User: What surface does the binder cover on this target, a DUF1203 domain-containing protein from Hyphomicrobiales?

Target: MPFRIRGIDPAAVAAAFALDDDGLAAIGAVRVIAEAGGGYPCRITLEEAEAGEDLILMNYEHQPASSPYGSRGPIYVRRRGLDRAGPLVLDHVPAQIRTRLLSVRAYDAADMIVEAEVVEGTELEALATAWLARPAIAYLHVHFARRGCFAARVERA

Starting nanobody: QVQLQESGGGLVQAGGSLRLSCAASGRTFNIVAMGWYRQAPGKERELVATILITDSAYYADSVRGRFTIARDNAKNTVYLQMNSLNPEDTAVYYCNAALLVTSRRRLEAYWGQGTQVTVSS

The two are predicted to dock like this:
């Protein structure tokens, strides 16, 4: 694959796990217990949380850009991923992404969106390969299309 | 507001050791984590280690077993003990603190100015 898929840096969210319920409420975060049947895609491990697993749902600034496209939104994070020493970097499309409908956004070096599409997750590899061949495109963000949540960053290998 | 001051950087031969420290001052009561990042020339800044106020510590794979992070509860100071240094550890090391900022309803990151670590072969 001529690109990499990058999860979020565990250090950006690890401090949330030091908070009690009052601290979580102060940042608009909530503790969630994963129910059976999926639907809890962790942005650190790029895996679904297991049934019964204790999670945090929090607002995360996935695009800290000063451009008009700066944005934040909800993410799930699991404690299990906190022992990672940096972002997970994959050379394949993980199942949580491959099985979902995606909103894919291509950014230039000024953090402006220059292409966007809605595709099935199985189409991501072909789309990312085509878009990242263009020098004007610096990186991609993948969102889950239904709720609009940030899933991962995609960049040239 | 929080100010972070790094110290302890310098030049060391491969196989040697250094100890970095970072002291937090100002409105430190909302600090919930402190840690270290590094940036080598031409590379992105990367996590080295972080420690929560619960004393849980997390390390980059490249430094696990060689580096140890610790904090001094009484002084709002974090230390990074760096052993078995190699030239690939050469970078500017930045202290980082995560603060609970209730007025903005989020965790915010604060950064030190950086301290140079150079490992000669």
């Amino acid at each position: 694959m001529p690109f990499r898929i990058r999860g979020i840096d565990p250090a950006a969210v690890a401090a949330a796990f030091a908070l009690d319920d009052d601290g979580l409420a102060a940042i608009g975060a909530v503790r969630v217990i994963a129910e059976a049947g999926g639907g809890y895609p962790c942005r650190i491990t790029l895996e679904e949380a297991e049934a019964g697993e204790d999670l945090i749902l929090m607002n995360y600034e996935h695009q800290p850009a000063s451009s008009p496209y700066g944005s934040r939104g909800p993410i799930y994070v699991r404690r299990r991923g906190l022992d990672r020493a940096g972002p997970l970097v994959l050379d394949h499309v993980p199942a949580q992404i491959r099985t979902r409908l995606l909103s894919v956004r291509a950014y230039d070096a000024a953090d402006m969106i220059v292409e966007a599409e809605v595709v099935e997750g199985t189409e991501l590899e072909a789309l990312a390969t085509a878009w990242l061949a263009r020098p004007a495109i610096a990186y991609l963000h993948v969102h889950f299309a239904r709720r609009g949540c940030f899933a991962a960053r995609v960049e040239r290998a | 507001q929080v100010q972070l001051q790094e110290s302890g950087g310098g030049l060391v031969q491969a196989g040697g050791s250094l100890r970095l420290s970072c002291a937090a001052s100002g409105r430190t009561f909302n600090i919930v984590a402190m840690g270290w990042y590094r940036q080598a020339p031409g590379k992105e800044r990367e996590l080295v280690a972080t420690i929560l106020i619960t004393d849980s510590a997390y390390y980059a794979d490249s430094v696990r077993g060689r580096f140890t992070i610790a904090r001094d509860n009484a002084k709002n100071t974090v230390y990074l003990q760096m052993n078995s240094l190699n030239p690939e550890d050469t970078a500017v090391y930045y202290c980082n603190a995560a603060l609970l900022v209730t007025s903005r309803r989020r965790l915010e990151a604060y950064w030190g100015q950086g301290t140079q670590v150079t490992v000669s072969s």

Model: The modelled site is an alanine-rich helical stretch near the N-terminus, with neighboring loops carrying charged residues. Every structure and binding outcome here is computed rather than measured. Numbering runs sequentially along each chain.

User: The starting design has no reliable pose, so its contacts are unknown. Is phenylalanine in place of Val32, in CDR1, predicted to be enhancing, neutral or detrimental for affinity?

Model: Detrimental. The pose stays uncertain, so the starting sequence remains the working design.

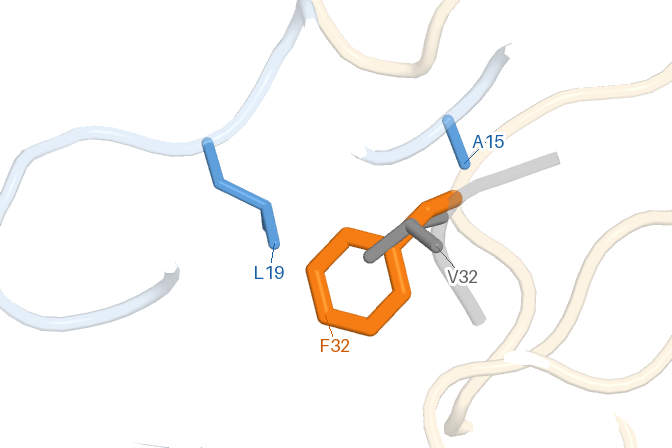
Phenylalanine in place of Val32 near target Ala15 and Leu19, with the old side chain gray, the new orange and target residues blue. Only one of the repeated predictions is pictured each time, with dashes for its possible hydrogen bonds; the text counts only contacts that most of the models share.

User: With phenylalanine in place of Arg105, in CDR3, does the modelled nanobody bind more or less avidly?

Model: Less avidly, it seems. No dependable pose emerges to explain why.

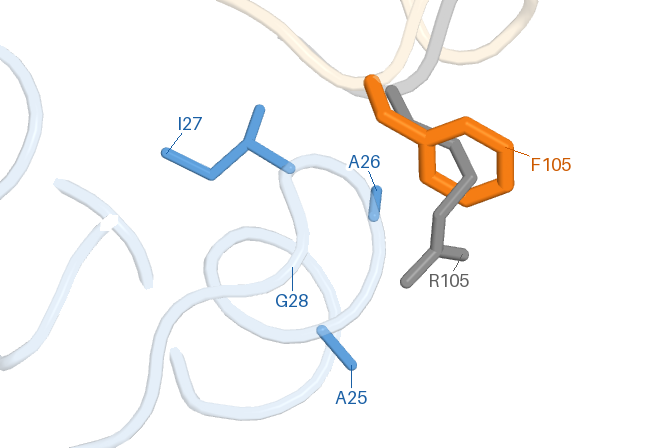
Phenylalanine in place of Arg105, near target Ala26 and Ile27.

User: Is predicted binding worse or better with phenylalanine in place of neighboring Arg106?

Model: Worse. This aromatic change also leaves the nanobody's placement unresolved.

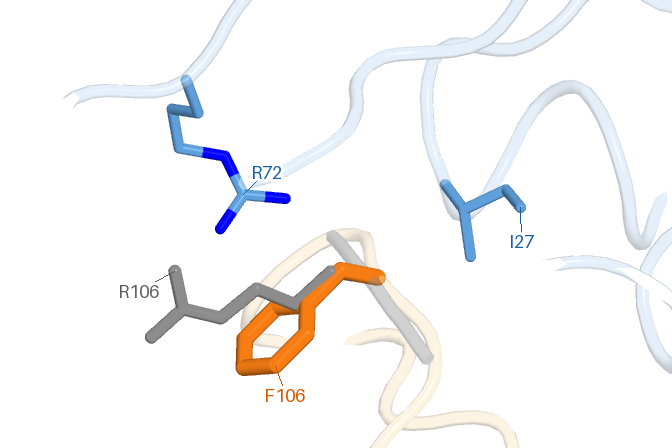
Phenylalanine in place of Arg106, near target Ile27 and Arg72.

User: Would asparagine in place of Leu107, also in CDR3, improve on the working design?

Model: No, it is a predicted setback, again without trustworthy contacts. The starting sequence stays.

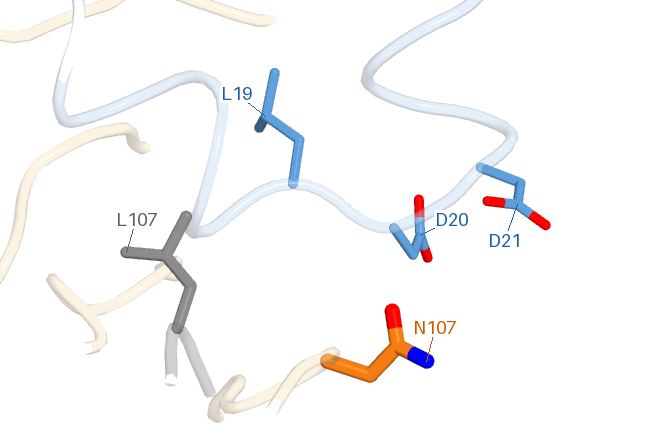
Asparagine in place of Leu107 near target Leu19, Asp20 and Asp21, with the old binder laid onto the new pose.

User: How would you classify glutamate in place of Ser56, in CDR2, together with glycine in place of Arg105?

Model: Strongly enhancing, by prediction, and a credible pose appears. Glu56 forms a salt bridge with the target's Arg79, while Gly105 brushes its Ala26 and Ile27. Charge pairing and a more flexible, less positive CDR3 may both help, but their effects cannot be separated. This becomes the working design.

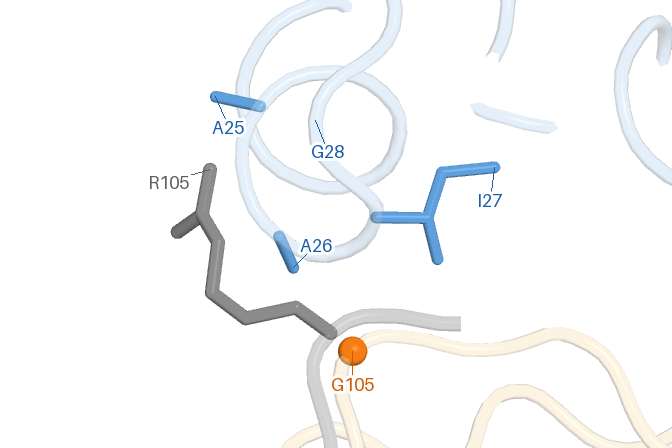
Glycine in place of Arg105, near target Ala26 and Ile27.

User: The binder's Arg106 now rests against the target's Arg72, positive beside positive. With lysine in place of Arg106, is binding more or less avid?

Model: Much less avid, the predictions suggest, and the pose becomes unreliable. Lysine keeps the charge, so charge alone does not explain the loss. Arg106 stays.

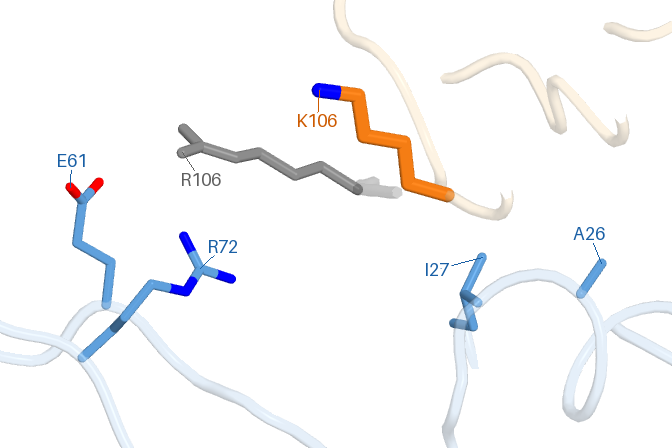
Lysine in place of Arg106, near target Glu61 and Arg72.

User: CDR3's Thr102 grazes the target's Ala26. Is binding worse or better with serine in place of Thr102 and aspartate in place of Arg106?

Model: Far worse in the model, with no settled pose. An acid might seem suited to the target's Arg72, but either change could be responsible, and both are dropped.

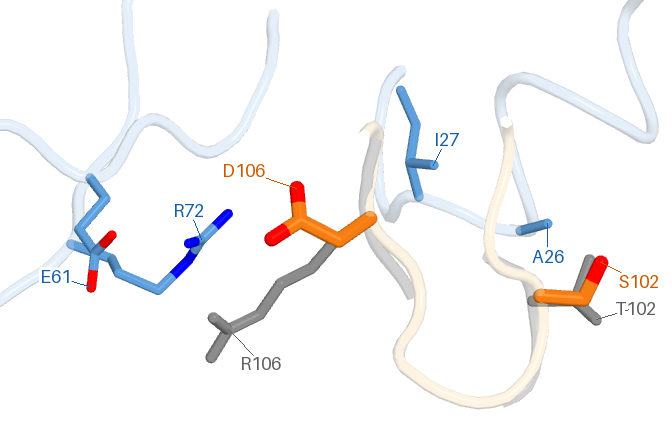
Aspartate in place of Arg106 and serine in place of Thr102, with target Ala26, Glu61 and Arg72.

User: Would arginine in place of Thr102 improve the working design?

Model: Yes, a predicted improvement, and it is kept. Arg102 lies more fully against the target's Ala26, probably because its long side chain covers surface that threonine hardly reaches.

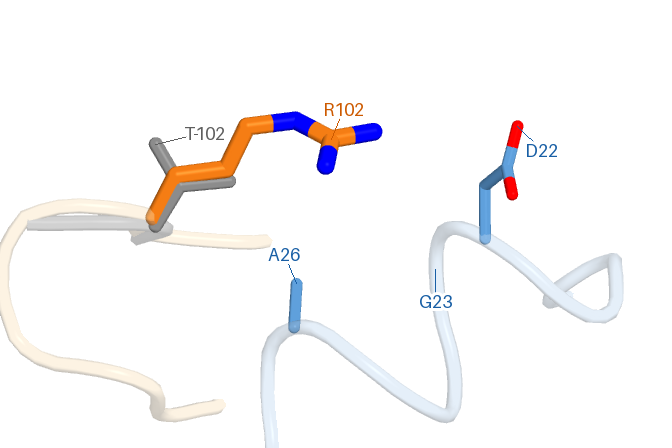
Arginine in place of Thr102, near target Asp22, Gly23 and Ala26.

User: Binder Val32 contacts target Leu19, and binder Arg106 remains near target Arg72. How do you classify lysine in place of Val32 with lysine in place of Arg106?

Model: Enhancing, as computed, and both carry forward. Lys32 still meets Leu19, presumably through its hydrocarbon stem. Lys106 forms a salt bridge with the target's Glu61, and the binder's Gly105 gains a backbone hydrogen bond to Arg72. Trading repulsion for attraction plausibly helps, but Lys106 fared badly before Lys32 and Arg102 were present, so any benefit seems to depend on context.

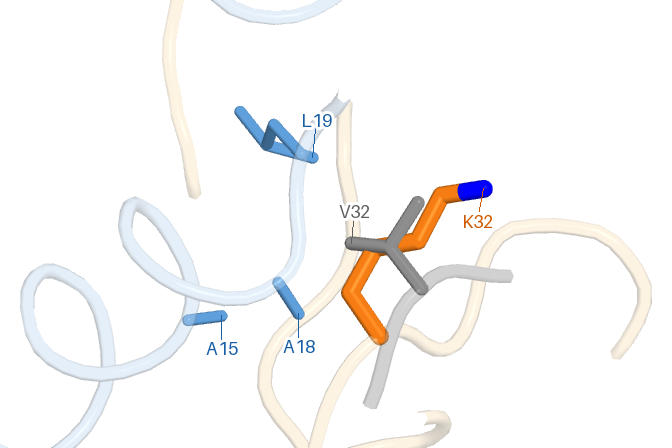
Lysine in place of Val32, near target Ala15, Ala18 and Leu19.

User: CDR3's Ala109 sits against the target's Ala11 and Ala12. After leucine in place of Ala109, is binding more or less avid?

Model: More avid, the modelling suggests, making this the working design. Leu109 contacts Ala11, and the binder's Arg102 gains a salt bridge with the target's Asp22. Leucine may fit the nonpolar helix in a way that settles the whole loop.

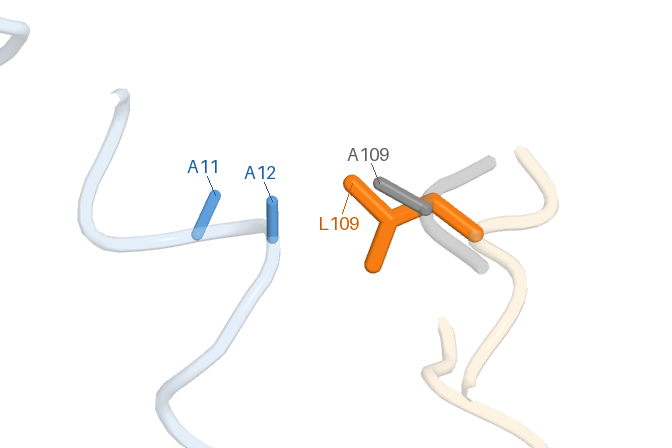
Leucine in place of Ala109, beside target Ala11 and Ala12.

User: Is binding worse or better with phenylalanine in place of Leu109, giving that Ala11 contact a ring?

Model: Worse, by prediction, so leucine stays. Phe109 moves to the target's Ala12. The binder's Arg102 loses Asp22 and Ala26, and its Arg104 loses a backbone hydrogen bond to Arg72. The bulkier ring probably displaces CDR3.

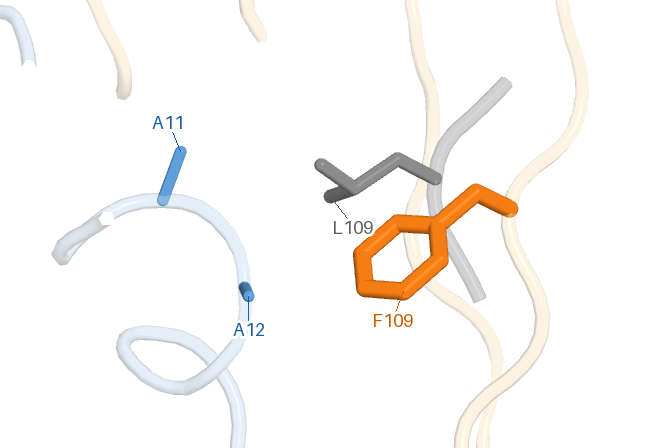
Phenylalanine in place of Leu109, beside target Ala11 and Ala12.

User: In CDR2, Leu52 nestles against the target's Phe17 and Ala18, and Tyr59 skims its Asp83. Would tryptophan in place of Leu52 plus serine in place of Tyr59 be an upgrade?

Model: No, a large predicted setback, and neither is kept. Trp52 hydrogen-bonds to the target's Ala14 backbone and contacts Ala14, Ala18 and Leu82, but leaves Phe17. Ser59 still skims Asp83. The binder's Glu44 gains salt bridges with target Arg4 and Arg6, and its Leu100 settles against Leu19, yet its Leu47 loses hold of Asp83, Arg84 and Ala85. The nanobody apparently shifts, though neither change can be blamed alone.

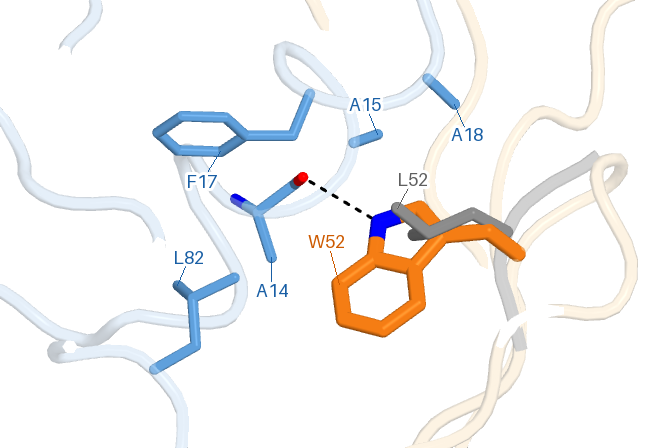
Tryptophan in place of Leu52, with target Ala14, Phe17, Ala18 and Leu82.

User: CDR2's Ile53 lightly touches target Ala18, as CDR3's Leu100 does Leu19, Gly23, Ala26 and Ile27. How do you classify valine in place of Ile53 with phenylalanine in place of Leu100?

Model: Strongly detrimental in the predictions, so both are dropped. Val53 keeps the light touch, and Phe100 presses closer to the same neighbors. However, the binder's Arg102 and Arg104 lose their contacts with Asp22, Ala26 and Arg72. The ring may wedge CDR3 away, although valine could contribute.

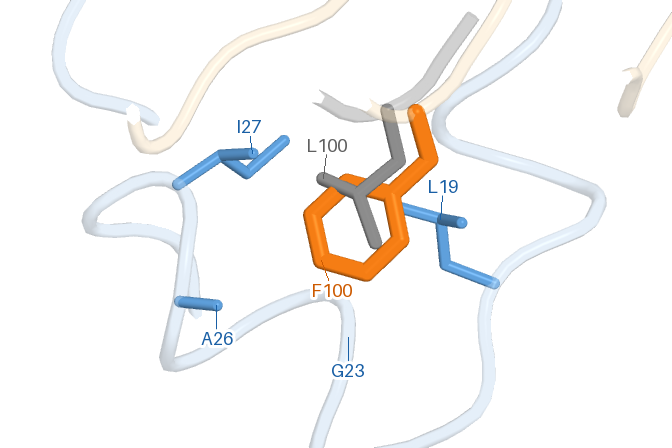
Phenylalanine in place of Leu100, near target Leu19, Gly23, Ala26 and Ile27.

User: With only threonine in place of Leu52, the residue against target Phe17 and Ala18, is binding more or less avid?

Model: Much less avid, as modelled, so Leu52 stays. Thr52 keeps Ala18 but, like tryptophan, loses Phe17, suggesting that this hydrophobic contact matters.

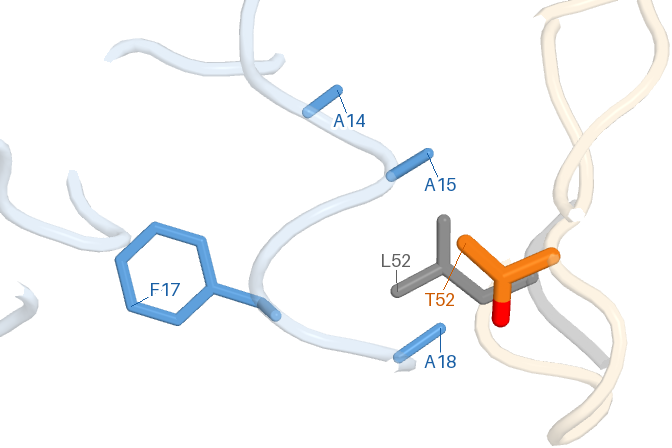
Threonine in place of Leu52, near target Phe17 and Ala18.

User: CDR3's Ala98 just reaches the target's Ala15. Is binding worse or better with leucine in place of Ala98?

Model: Far worse, by prediction, and alanine stays. Leu98 meets the target's Ala12, Ala14 and Ala15. The added contacts don't explain the decline, though crowding is possible.

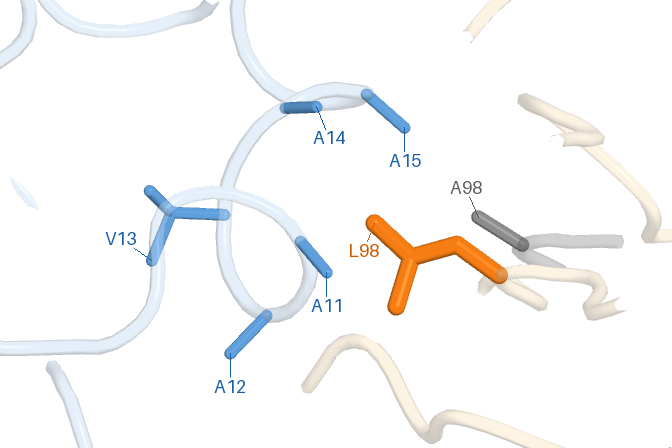
Leucine in place of Ala98, near target Ala12, Ala14 and Ala15.

User: Which design comes out best, and what does this target want?

Model: The design carrying Lys32, Glu56, Arg102, Gly105, Lys106 and Leu109 is predicted to bind far better than the start, with a confidently modelled interface.

Its sequence: QVQLQESGGGLVQAGGSLRLSCAASGRTFNIKAMGWYRQAPGKERELVATILITDEAYYADSVRGRFTIARDNAKNTVYLQMNSLNPEDTAVYYCNAALLVRSRGKLELYWGQGTQVTVSS

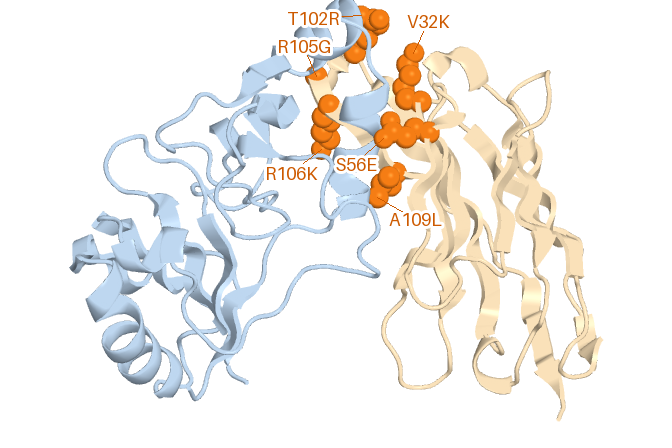
The whole final complex, target pale blue and binder pale orange, with side chains that differ from the start as orange spheres.

The predictions favor medium-sized aliphatic side chains over the target's nonpolar stretch: Leu52 on Phe17 and Ala18, Leu107 on Ala15, Ala16 and Ile27, and Leu109 on Ala11. Around these, they favor complementary charges, with binder Glu56, Arg64, Arg102 and Lys106 facing target Arg79, Asp83, Asp22 and Glu61, respectively. Lys106 is favored only in a design that also has Lys32, against target Leu19, and Arg102. Backbone hydrogen bonds complete the interface, from binder Arg104 and Gly105 to Arg72, and from framework Leu47 to Ala85.

They disfavor extra bulk at binder position 98, threonine at 52 and phenylalanine at 109. Large rings at 52 and 100 also look unfavorable, though each appears only alongside another change. Closer local packing is no predicted gain when it costs contacts elsewhere.